Student: What is the target, and where does the binder sit?

Tutor: It is a PemK-like, MazF-like toxin from a type II toxin-antitoxin system of Paracoccaceae. The site is a surface of strands, edged by loops and the C-terminal helix. No experimental measurements stand behind what follows: structures and binding effects alike are computational predictions.

Student: The target sequence is: MRDAAAVPAGTQVPAVGSVHGFRFSFGEQNIRYPHPGIVVMSRVGQKDGKTRCGVIALAITHSTQKTNWDNKDVLRIPVQELERMGLDTAEQWVCLFEQAVAYFPEDTKWIASAGSAHLGQASESFTSLVLEAWNDFRRSR

The starting binder, a 69-residue minibinder, is: SSGLTPEEEKALDEMIELAEQYTKEGLSVEEQLEKLEKRFGKKFSAALIFFALFWANDLPIPINVRAKR

This is the structural model for those sequences.
């Protein structure tokens, strides 16, 4: 039985579309450096008498358009969203297949270039596109 | 709270309850995954199953969920 009632004061719950550092595997490799990820889901619940927030975040990367990827597996980030999201100006993609599950904020990671574990926030419209693309990805298997 | 459908939210609740029960029964994460995939994997994404495993076992897990083979 899970209570979805009010979140206690002081509990940090990220907005969907917010961008933070996370650890991603990028397939079979153990990548030591954190990467930006965009939050697509959060869930608050009780763990050992303490309120915790878990998230699913999708990886953001410069270099994931290699030949093993379908165009449906990634979503290009528009140039005007890069700054909002706290990303550099190079072309970048949301990887719909590369996800992190983590506690928020405890498992977020410092991104050295940003000087922060929190990088920014996608616009409402781009957030909606990410959620739609992720939903389509999940439904297509 | 999320980009999940209501059906997915309900299924995730069920997955978490089962994973927590399997943990109490002493099943390994691999055994839990096998059971959850058998029960839910035809209809629901592995992303939900891995979230349930993470939540029940306190294991942050990077997940690569491929759309196609």
């Amino acid at each position: 039985m899970r209570d979805a009632a009010a979140v206690p004061a002081g509990t940090q719950v990220p907005a969907v579309g917010s961008v933070h550092g996370f650890r991603f595997s990028f397939g079979e490799q153990n990548i030591r450096y954190p990467h930006p990820g965009i939050v697509v889901m959060s869930r608050v619940g009780q763990k050992d008498g303490k309120t915790r927030c878990g998230v699913i975040a999708l990886a953001i990367t410069h270099s994931t358009q290699k030949t093993n990827w379908d165009n449906k597996d990634v979503l290009r980030i528009p140039v005007q969203e890069l700054e909002r999201m706290g990303l550099d100006t190079a072309e970048q993609w949301v990887c719909l297949f590369e996800q992190a599950v983590a506690y928020f904020p405890e498992d977020t990671k410092w991104i050295a270039s940003a000087g922060s574990a929190h990088l920014g926030q996608a616009s409402e419209s781009f957030t909606s596109l990410v959620l739609e693309a992720w939903n389509d990805f999940r439904r297509s298997r | 709270s999320s980009g999940l459908t209501p059906e997915e939210e309900k299924a995730l609740d069920e997955m978490i309850e089962l994973a927590e029960q399997y943990t109490k029964e002493g099943l390994s994460v691999e055994e839990q995954l096998e059971k959850l995939e058998k029960r839910f994997g035809k209809k629901f994404s592995a992303a939900l199953i891995f979230f349930a495993l993470f939540w029940a076992n306190d294991l942050p897990i990077p997940i690569n969920v491929r759309a196609k083979r």

How do they meet?

Tutor: The binder's first helix offers acidic side chains to the target's R43 and R138. Its third helix lies across the target's strands, and a short strand near its end pairs with the target's backbone along F97 to V101. Each round alters the running best, initially this design, and is compared with it.

Student: Round 1 is F54M/W55M, in the third helix. The binder's F54 packs against the target's V101, A102 and Y103, while W55 lies on the target's G45, K47, R52, G54 and Y103. Is the binder predicted to bind better?

Tutor: Yes, better, and both changes are carried forward. M54 keeps the old partners and adds the target's G54. M55 loses the tryptophan's packing, but its backbone hydrogen-bonds to the target's R52, and the backbone at binder positions 54, 57 and 59 now bonds to the target's Y103. Flexible methionines may let this stretch settle closer than rigid rings allow, though neither can be credited alone.

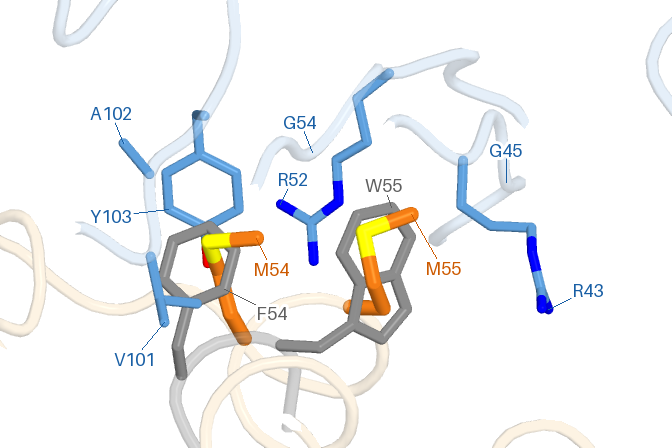
F54M/W55M near the target's R52, V101 and Y103, with old side chains gray, new ones orange and target residues blue. Throughout, dashed lines are the polar contacts of just the one model drawn; only those that persist from model to model count as bonds in the text.

Student: Round 2 is S1Q. The binder's S1 makes a backbone hydrogen bond with the target's S42. What is your best estimate: does this strengthen, weaken or preserve binding?

Tutor: Preserves it, by this estimate. Q1 gives up that bond and rests on the target's V16, perhaps an even trade. The running best stays.

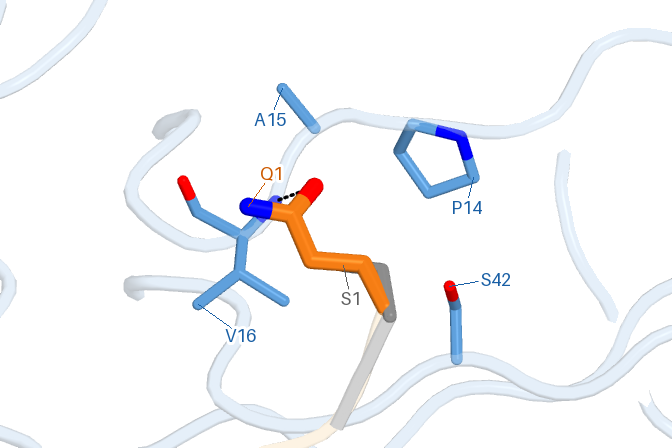
S1Q beside the target's V16 and S42.

Student: Round 3 tries S1T at that same contact with the target's S42. Is predicted binding up, down or flat?

Tutor: Flat, so serine stays. T1 only grazes the target's R2, V16 and S42. Since both replacements lose the backbone bond without evident cost, this tip probably contributes little.

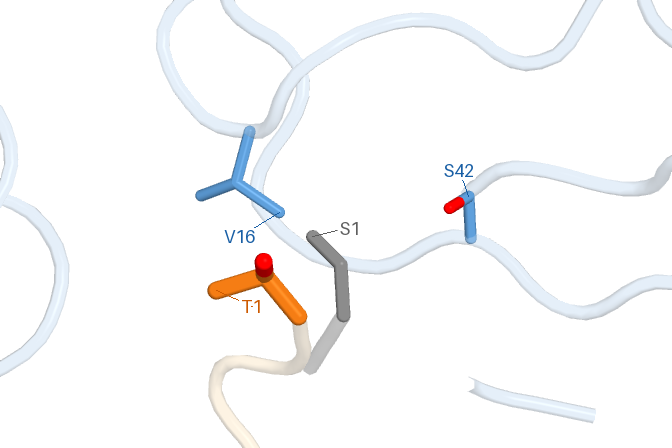
S1T with the target's V16 and S42.

Student: Round 4 is D13T/A67G. The binder's D13 forms a salt bridge with the target's R43, and A67 pairs with the backbone of the target's F97 and packs on F137. Would you expect this to help engagement?

Tutor: No, predicted engagement seems unaffected, and neither change is kept. T13 still hydrogen-bonds to the target's R43. G67 loses the packing but retains the pairing and gains a backbone bond to the target's R141. The new bonds may offset the losses.

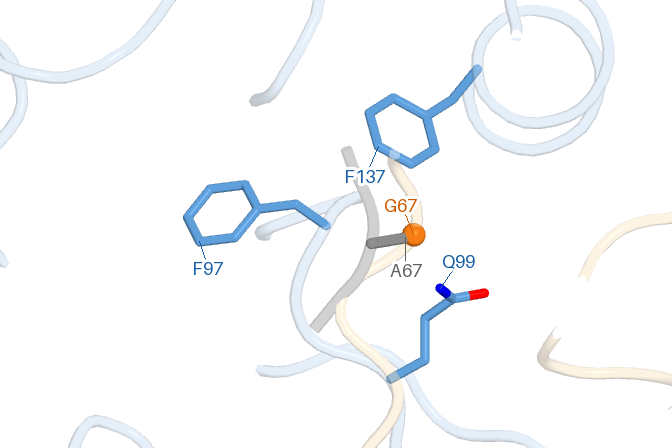
A67G near the target's F97, Q99 and F137.

Student: Round 5 is G3K/A47L. The backbone of the binder's G3 bonds to the target's V40 and R138, while A47 just brushes the target's I56, Q99 and V101. Would one expect this variant to bind less well than the running best?

Tutor: Yes, weaker binding is predicted, so both are dropped. K3 lies against the target's V16 and M41 without glycine's backbone bonds, and L47 packs on the target's I56 and Q99. Glycine may permit a backbone shape that lysine disfavors, or leucine may crowd the helix; the pair leaves this open.

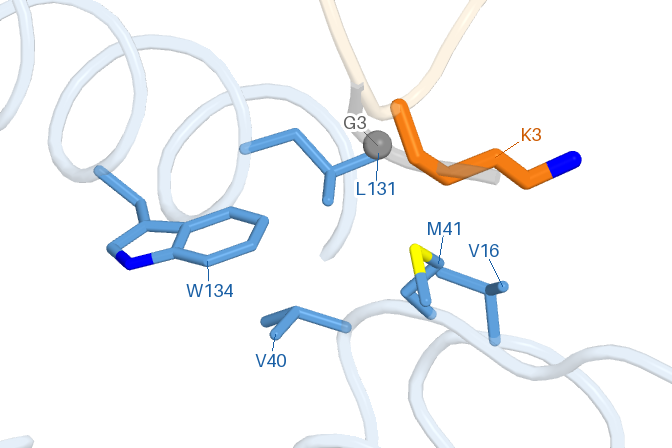
G3K among the target's V16, V40, M41 and W134.

Student: Round 6 is F51Y. The binder's F51 sits among the target's M41, R43, G54, V55, I56 and V101. Does the model have it binding better with tyrosine?

Tutor: No, worse, and phenylalanine stays. Y51 hydrogen-bonds to the backbone of the target's R43 and G54 but loses I56, and the binder's M55 and N57 lose their bonds to the target's R52. A hydroxyl must shed water to enter a largely nonpolar pocket, and its new bonds may not repay that.

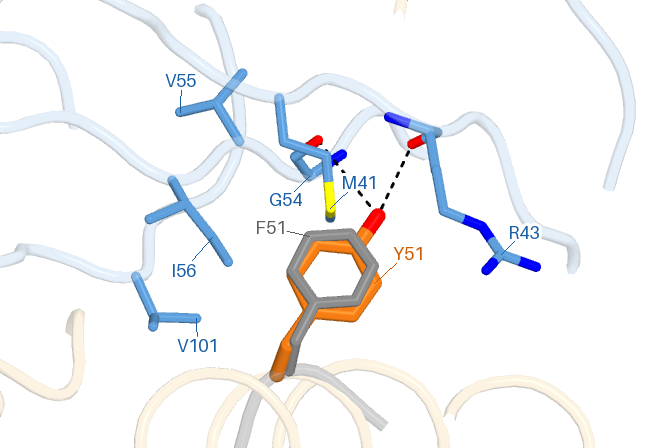
F51Y among the target's M41, R43, G54, I56 and V101.

Student: Round 7 is I61G, in the loop before the binder's strand. In the running best, I61 hardly reaches the target's R23. Would you estimate that binding strengthens, weakens or is preserved?

Tutor: Strengthens, by this estimate, so G61 joins the running best. It only skims the target's V101, Y103 and D107. Elsewhere, the binder's M55 now packs on the target's Y103, its A56 backbone bonds to the target's K47, and its R66 meets the target's F26, while some other contacts lapse. The gain is probably indirect, with glycine freeing the loop so that helix and strand both seat well.

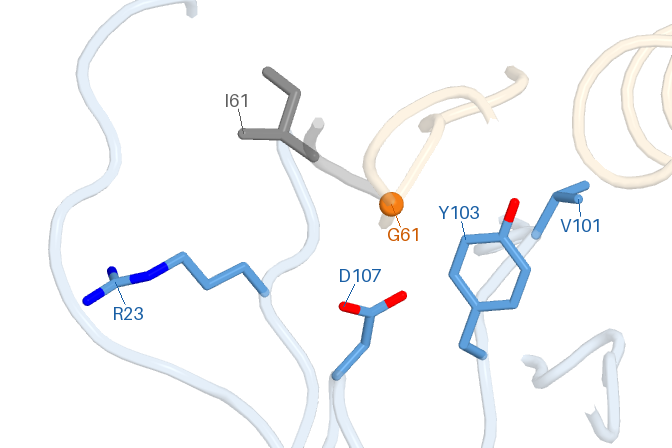
I61G near the target's R23, V101, Y103 and D107.

Student: Round 8 is L4Y/D58E. The binder's L4 packs on the target's M41 and W134; D58 lies against the target's K47 and forms a salt bridge with R52. Up, down or flat in the prediction?

Tutor: Down, and neither is kept. Y4 adds the target's I56 and R138. E58 retains the bridge but leaves the target's K47, and the binder's M55 comes off the target's Y103. The larger ring or the longer acid could be disturbing the fit, so touching more residues need not help.

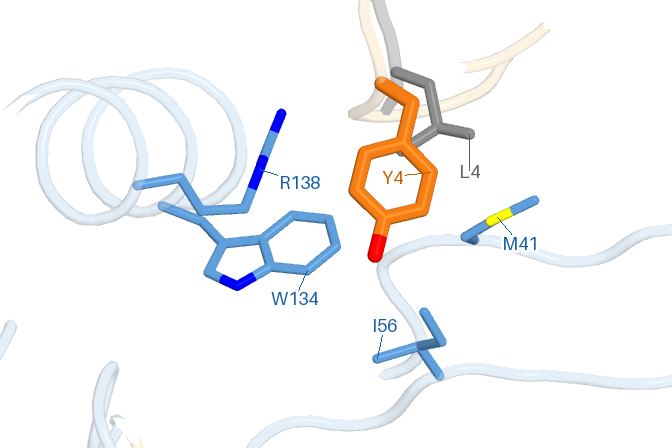
L4Y with the target's M41, I56, W134 and R138.

Student: Round 9 is L59K. The binder's L59 bonds through its backbone to the target's Y103. Would you expect lysine to help?

Tutor: No, computed engagement seems unaffected, so leucine stays. K59 makes the same bond. A contact made by the backbone plausibly cares little about the side chain.

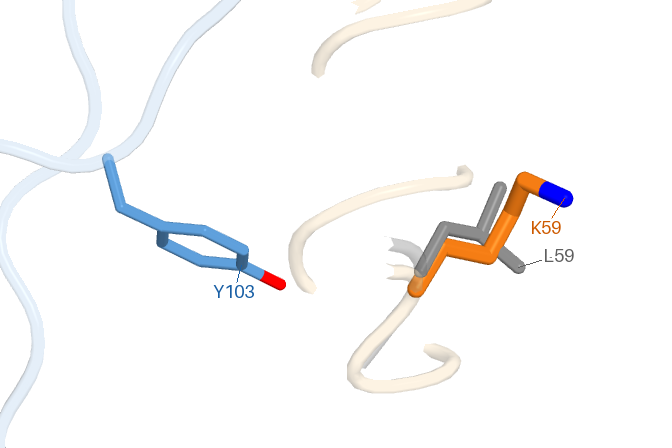
L59K beside the target's Y103.

Student: Round 10 is M55Q/R66N. The binder's M55 rests on the target's Y103, while R66 packs on the target's F26 and G27 and forms a salt bridge with E98. Would one anticipate a drop in predicted binding?

Tutor: No, comparable binding is expected, and the running best stands. Q55 makes only glancing contact around the target's K47, and N66 keeps just a hydrogen bond to the target's E98. Apparently neither original side chain is essential.

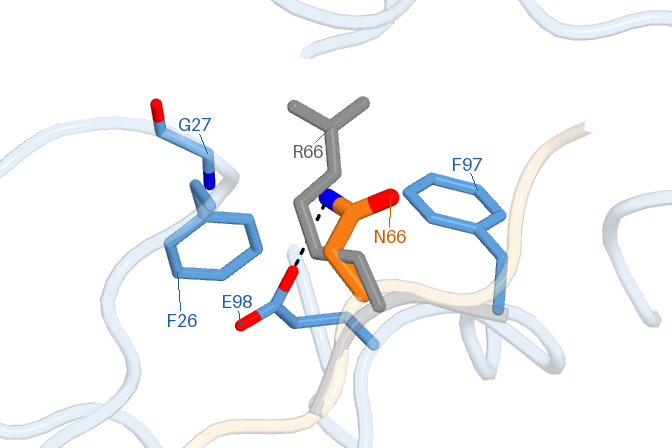
R66N near the target's F26, G27 and E98.

Student: Round 11 is E9Y/E20L. The binder's E9 forms a salt bridge with the target's R43, and E20 has no lasting contact. Is binding predicted to be better?

Tutor: No, about the same, so neither is adopted. Y9 packs on the target's R43, and L20 on its K47. Both basic residues have long stems that can accept nonpolar neighbors, which may compensate for the lost bridge.

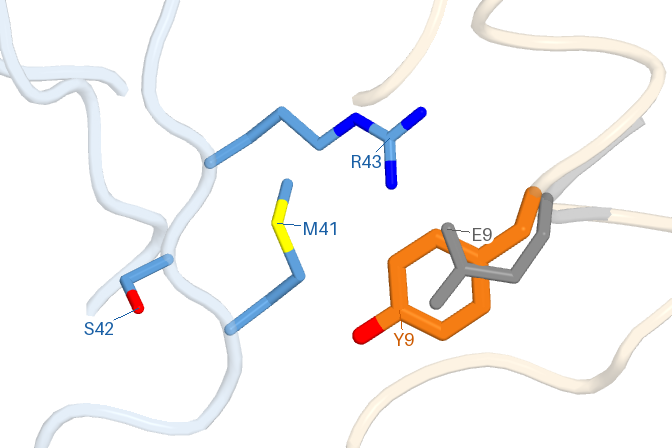
E9Y by the target's M41, S42 and R43.

Student: Round 12 is L4I/V65F. The binder's L4 touches the target's M41 and W134, and V65 pairs with the backbone of the target's Q99. By your estimate, is binding strengthened, weakened or preserved?

Tutor: Preserved, by this estimate, and the running best holds. I4 keeps leucine's partners, as suits a similar side chain. F65 keeps the pairing and packs on the target's Q99 and V101, but the binder's R66 leaves the target's F26 and G27, possibly cancelling any gain.

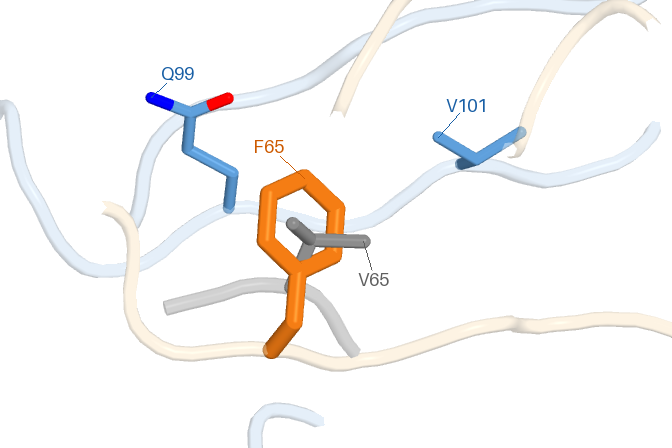
V65F against the target's Q99 and V101.

Student: Round 13 returns to F51Y, now with G61 present. The binder's F51 contacts the target's M41, R43, G54, V55 and V101. Is the prediction up, down or flat?

Tutor: Flat, so F51 remains. Y51 packs on the target's M41, G54 and V101 and bonds to the backbone of R43. The looser loop may accommodate the hydroxyl more easily than in round 6, but tyrosine brings no predicted advantage in either setting.

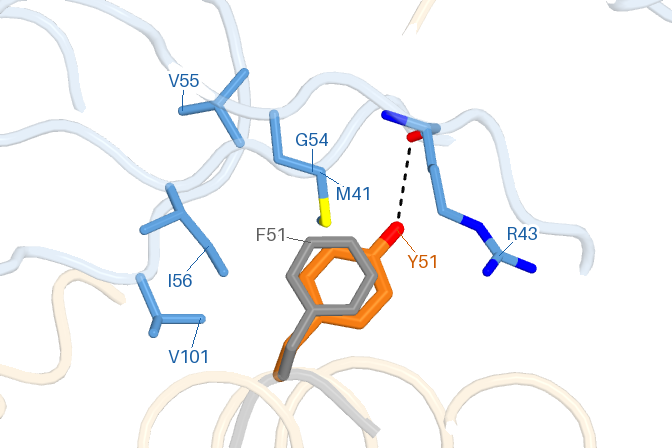
F51Y with the target's M41, R43, G54, V55 and V101.

Student: Round 14 is F44Y/P62F. The binder's F44 barely reaches the target's R141, and P62 packs on the target's D107. Would you expect these to help the binder engage?

Tutor: No, they should hinder engagement, by the prediction, and both are discarded. Y44 gains a backbone bond to the target's R141. F62 trades the target's D107 for R23 and pairs with the backbone of V101. These contacts don't explain the decline, though losing proline's rigidity just before the strand might.

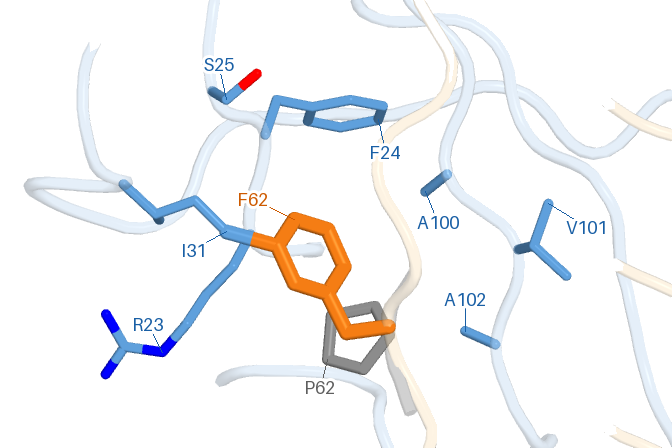
P62F near the target's R23, F24, S25 and V101.

Student: Round 15 is G41S, in the second helix, where the binder's G41 only grazes the target's R141. Would one expect this variant to bind less well?

Tutor: No, comparable binding is predicted, and glycine stays. The backbone of S41 bonds to the target's R141, but such an edge contact probably competes with water and is worth little.

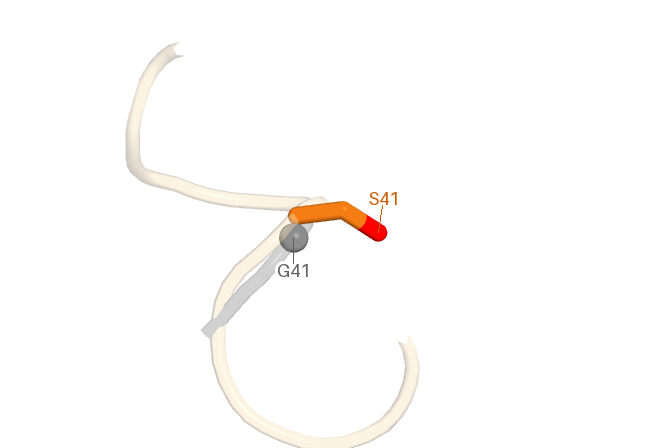
G41S, with no target residue close enough to be drawn.

Student: Round 16 is I16L/R69Q. The binder's I16 brushes the target's R43, and R69 forms a salt bridge with the target's D73. Does modelled binding improve?

Tutor: No, it is about the same, so neither is kept. L16 remains just as marginal, and Q69 loses the bridge, merely skimming the target's R141. That suggests the terminal bridge is dispensable.

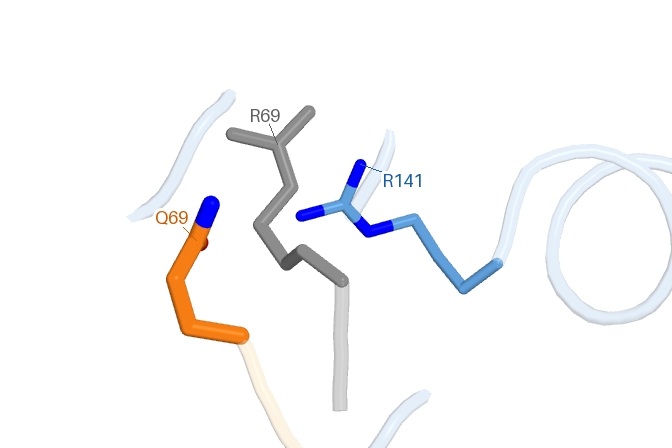
R69Q near the target's R141, with the old binder laid onto the new pose.

Student: Round 17 is F44Y/A47G. The binder's F44 lightly touches the target's R141, and A47 does likewise with the target's I56, Q99 and V101. Do you estimate that this strengthens, weakens or preserves binding?

Tutor: Preserves it, by this estimate, leaving the running best in place. Both new residues make the same faint contacts. Tyrosine being tolerated here turns suspicion toward P62F in round 14, although that change is never tested alone.

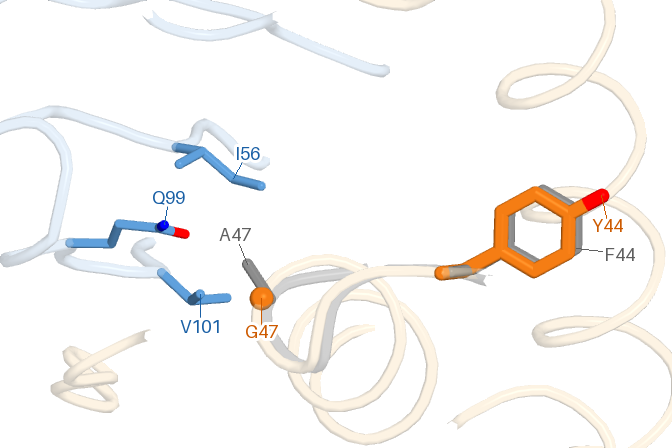
A47G/F44Y, shown with the target's I56, Q99 and V101.

Student: Round 18 is R69F, replacing the binder's arginine that bridges to the target's D73. Predicted binding: up, down or flat?

Tutor: Flat, and arginine stays. F69 finds no stable partner. This single change supports the inference that the bridge adds little.

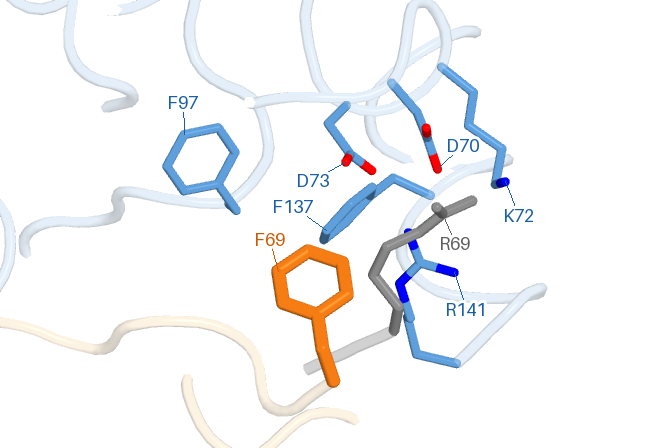
R69F near the target's K72, D73, F137 and R141.

Student: Round 19 is F44L/R69K. Again, the binder's F44 grazes the target's R141, and R69 bridges to the target's D73. Would you expect this pair to help?

Tutor: No, it is predicted to hinder engagement, so neither is kept. K69 retains the bridge, while L44 has no steady contact. Since position 69 tolerates glutamine and phenylalanine, F44L is the likelier cause. The interface contacts don't show why; perhaps a ring at 44 supports the binder's own fold.

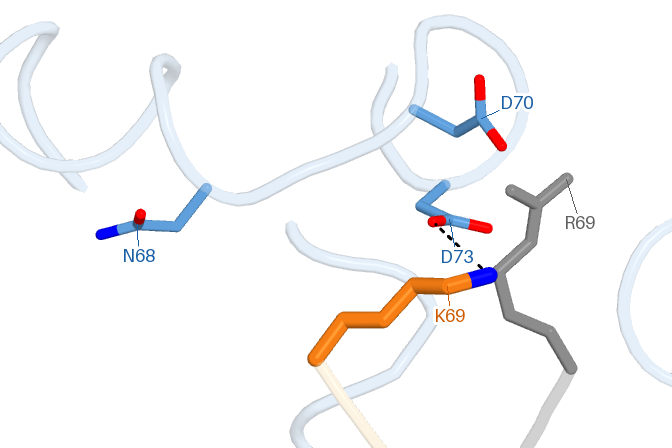
R69K by the target's D73, with the old binder laid onto the new pose.

Student: Which design comes out best overall?

Tutor: The one from round 7, carrying F54M/W55M/I61G. It is predicted to bind far better than the start, with a confidently modelled interface. Its sequence is: SSGLTPEEEKALDEMIELAEQYTKEGLSVEEQLEKLEKRFGKKFSAALIFFALMMANDLPGPINVRAKR

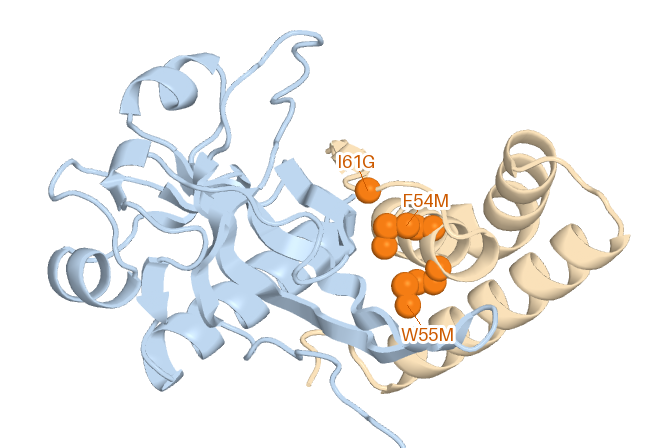
The whole final complex, with the target pale blue, the binder pale orange and the changed side chains as orange spheres.

Student: So what does this target want from a binder?

Tutor: The predictions favor a nonpolar core, with the binder's F51 between the target's M41 and V101, and leucine or isoleucine at binder position 4 against the target's M41 and W134. Near the target's Y103, they favor flexible side chains at binder positions 54 and 55 over the original aromatic pair, followed by glycine at 61. The binder's I63, V65 and A67 then pair by backbone with the target's V101, Q99 and F97.

Around that core, the binder's acidic E8, E9, D13 and D58 meet the target's R138, R43 and R52, though the bridges from 9 and 13 each look replaceable. Binder positions 1, 59 and 69 appear tolerant.

The predictions argue against a hydroxyl at binder position 51. More tentatively, because these changes come in pairs, they discourage enlarging the binder's G3, L4, A47 or D58, replacing P62, or losing the ring at 44. Letting the helix and strand settle appears to matter more here than adding contacts at the edges.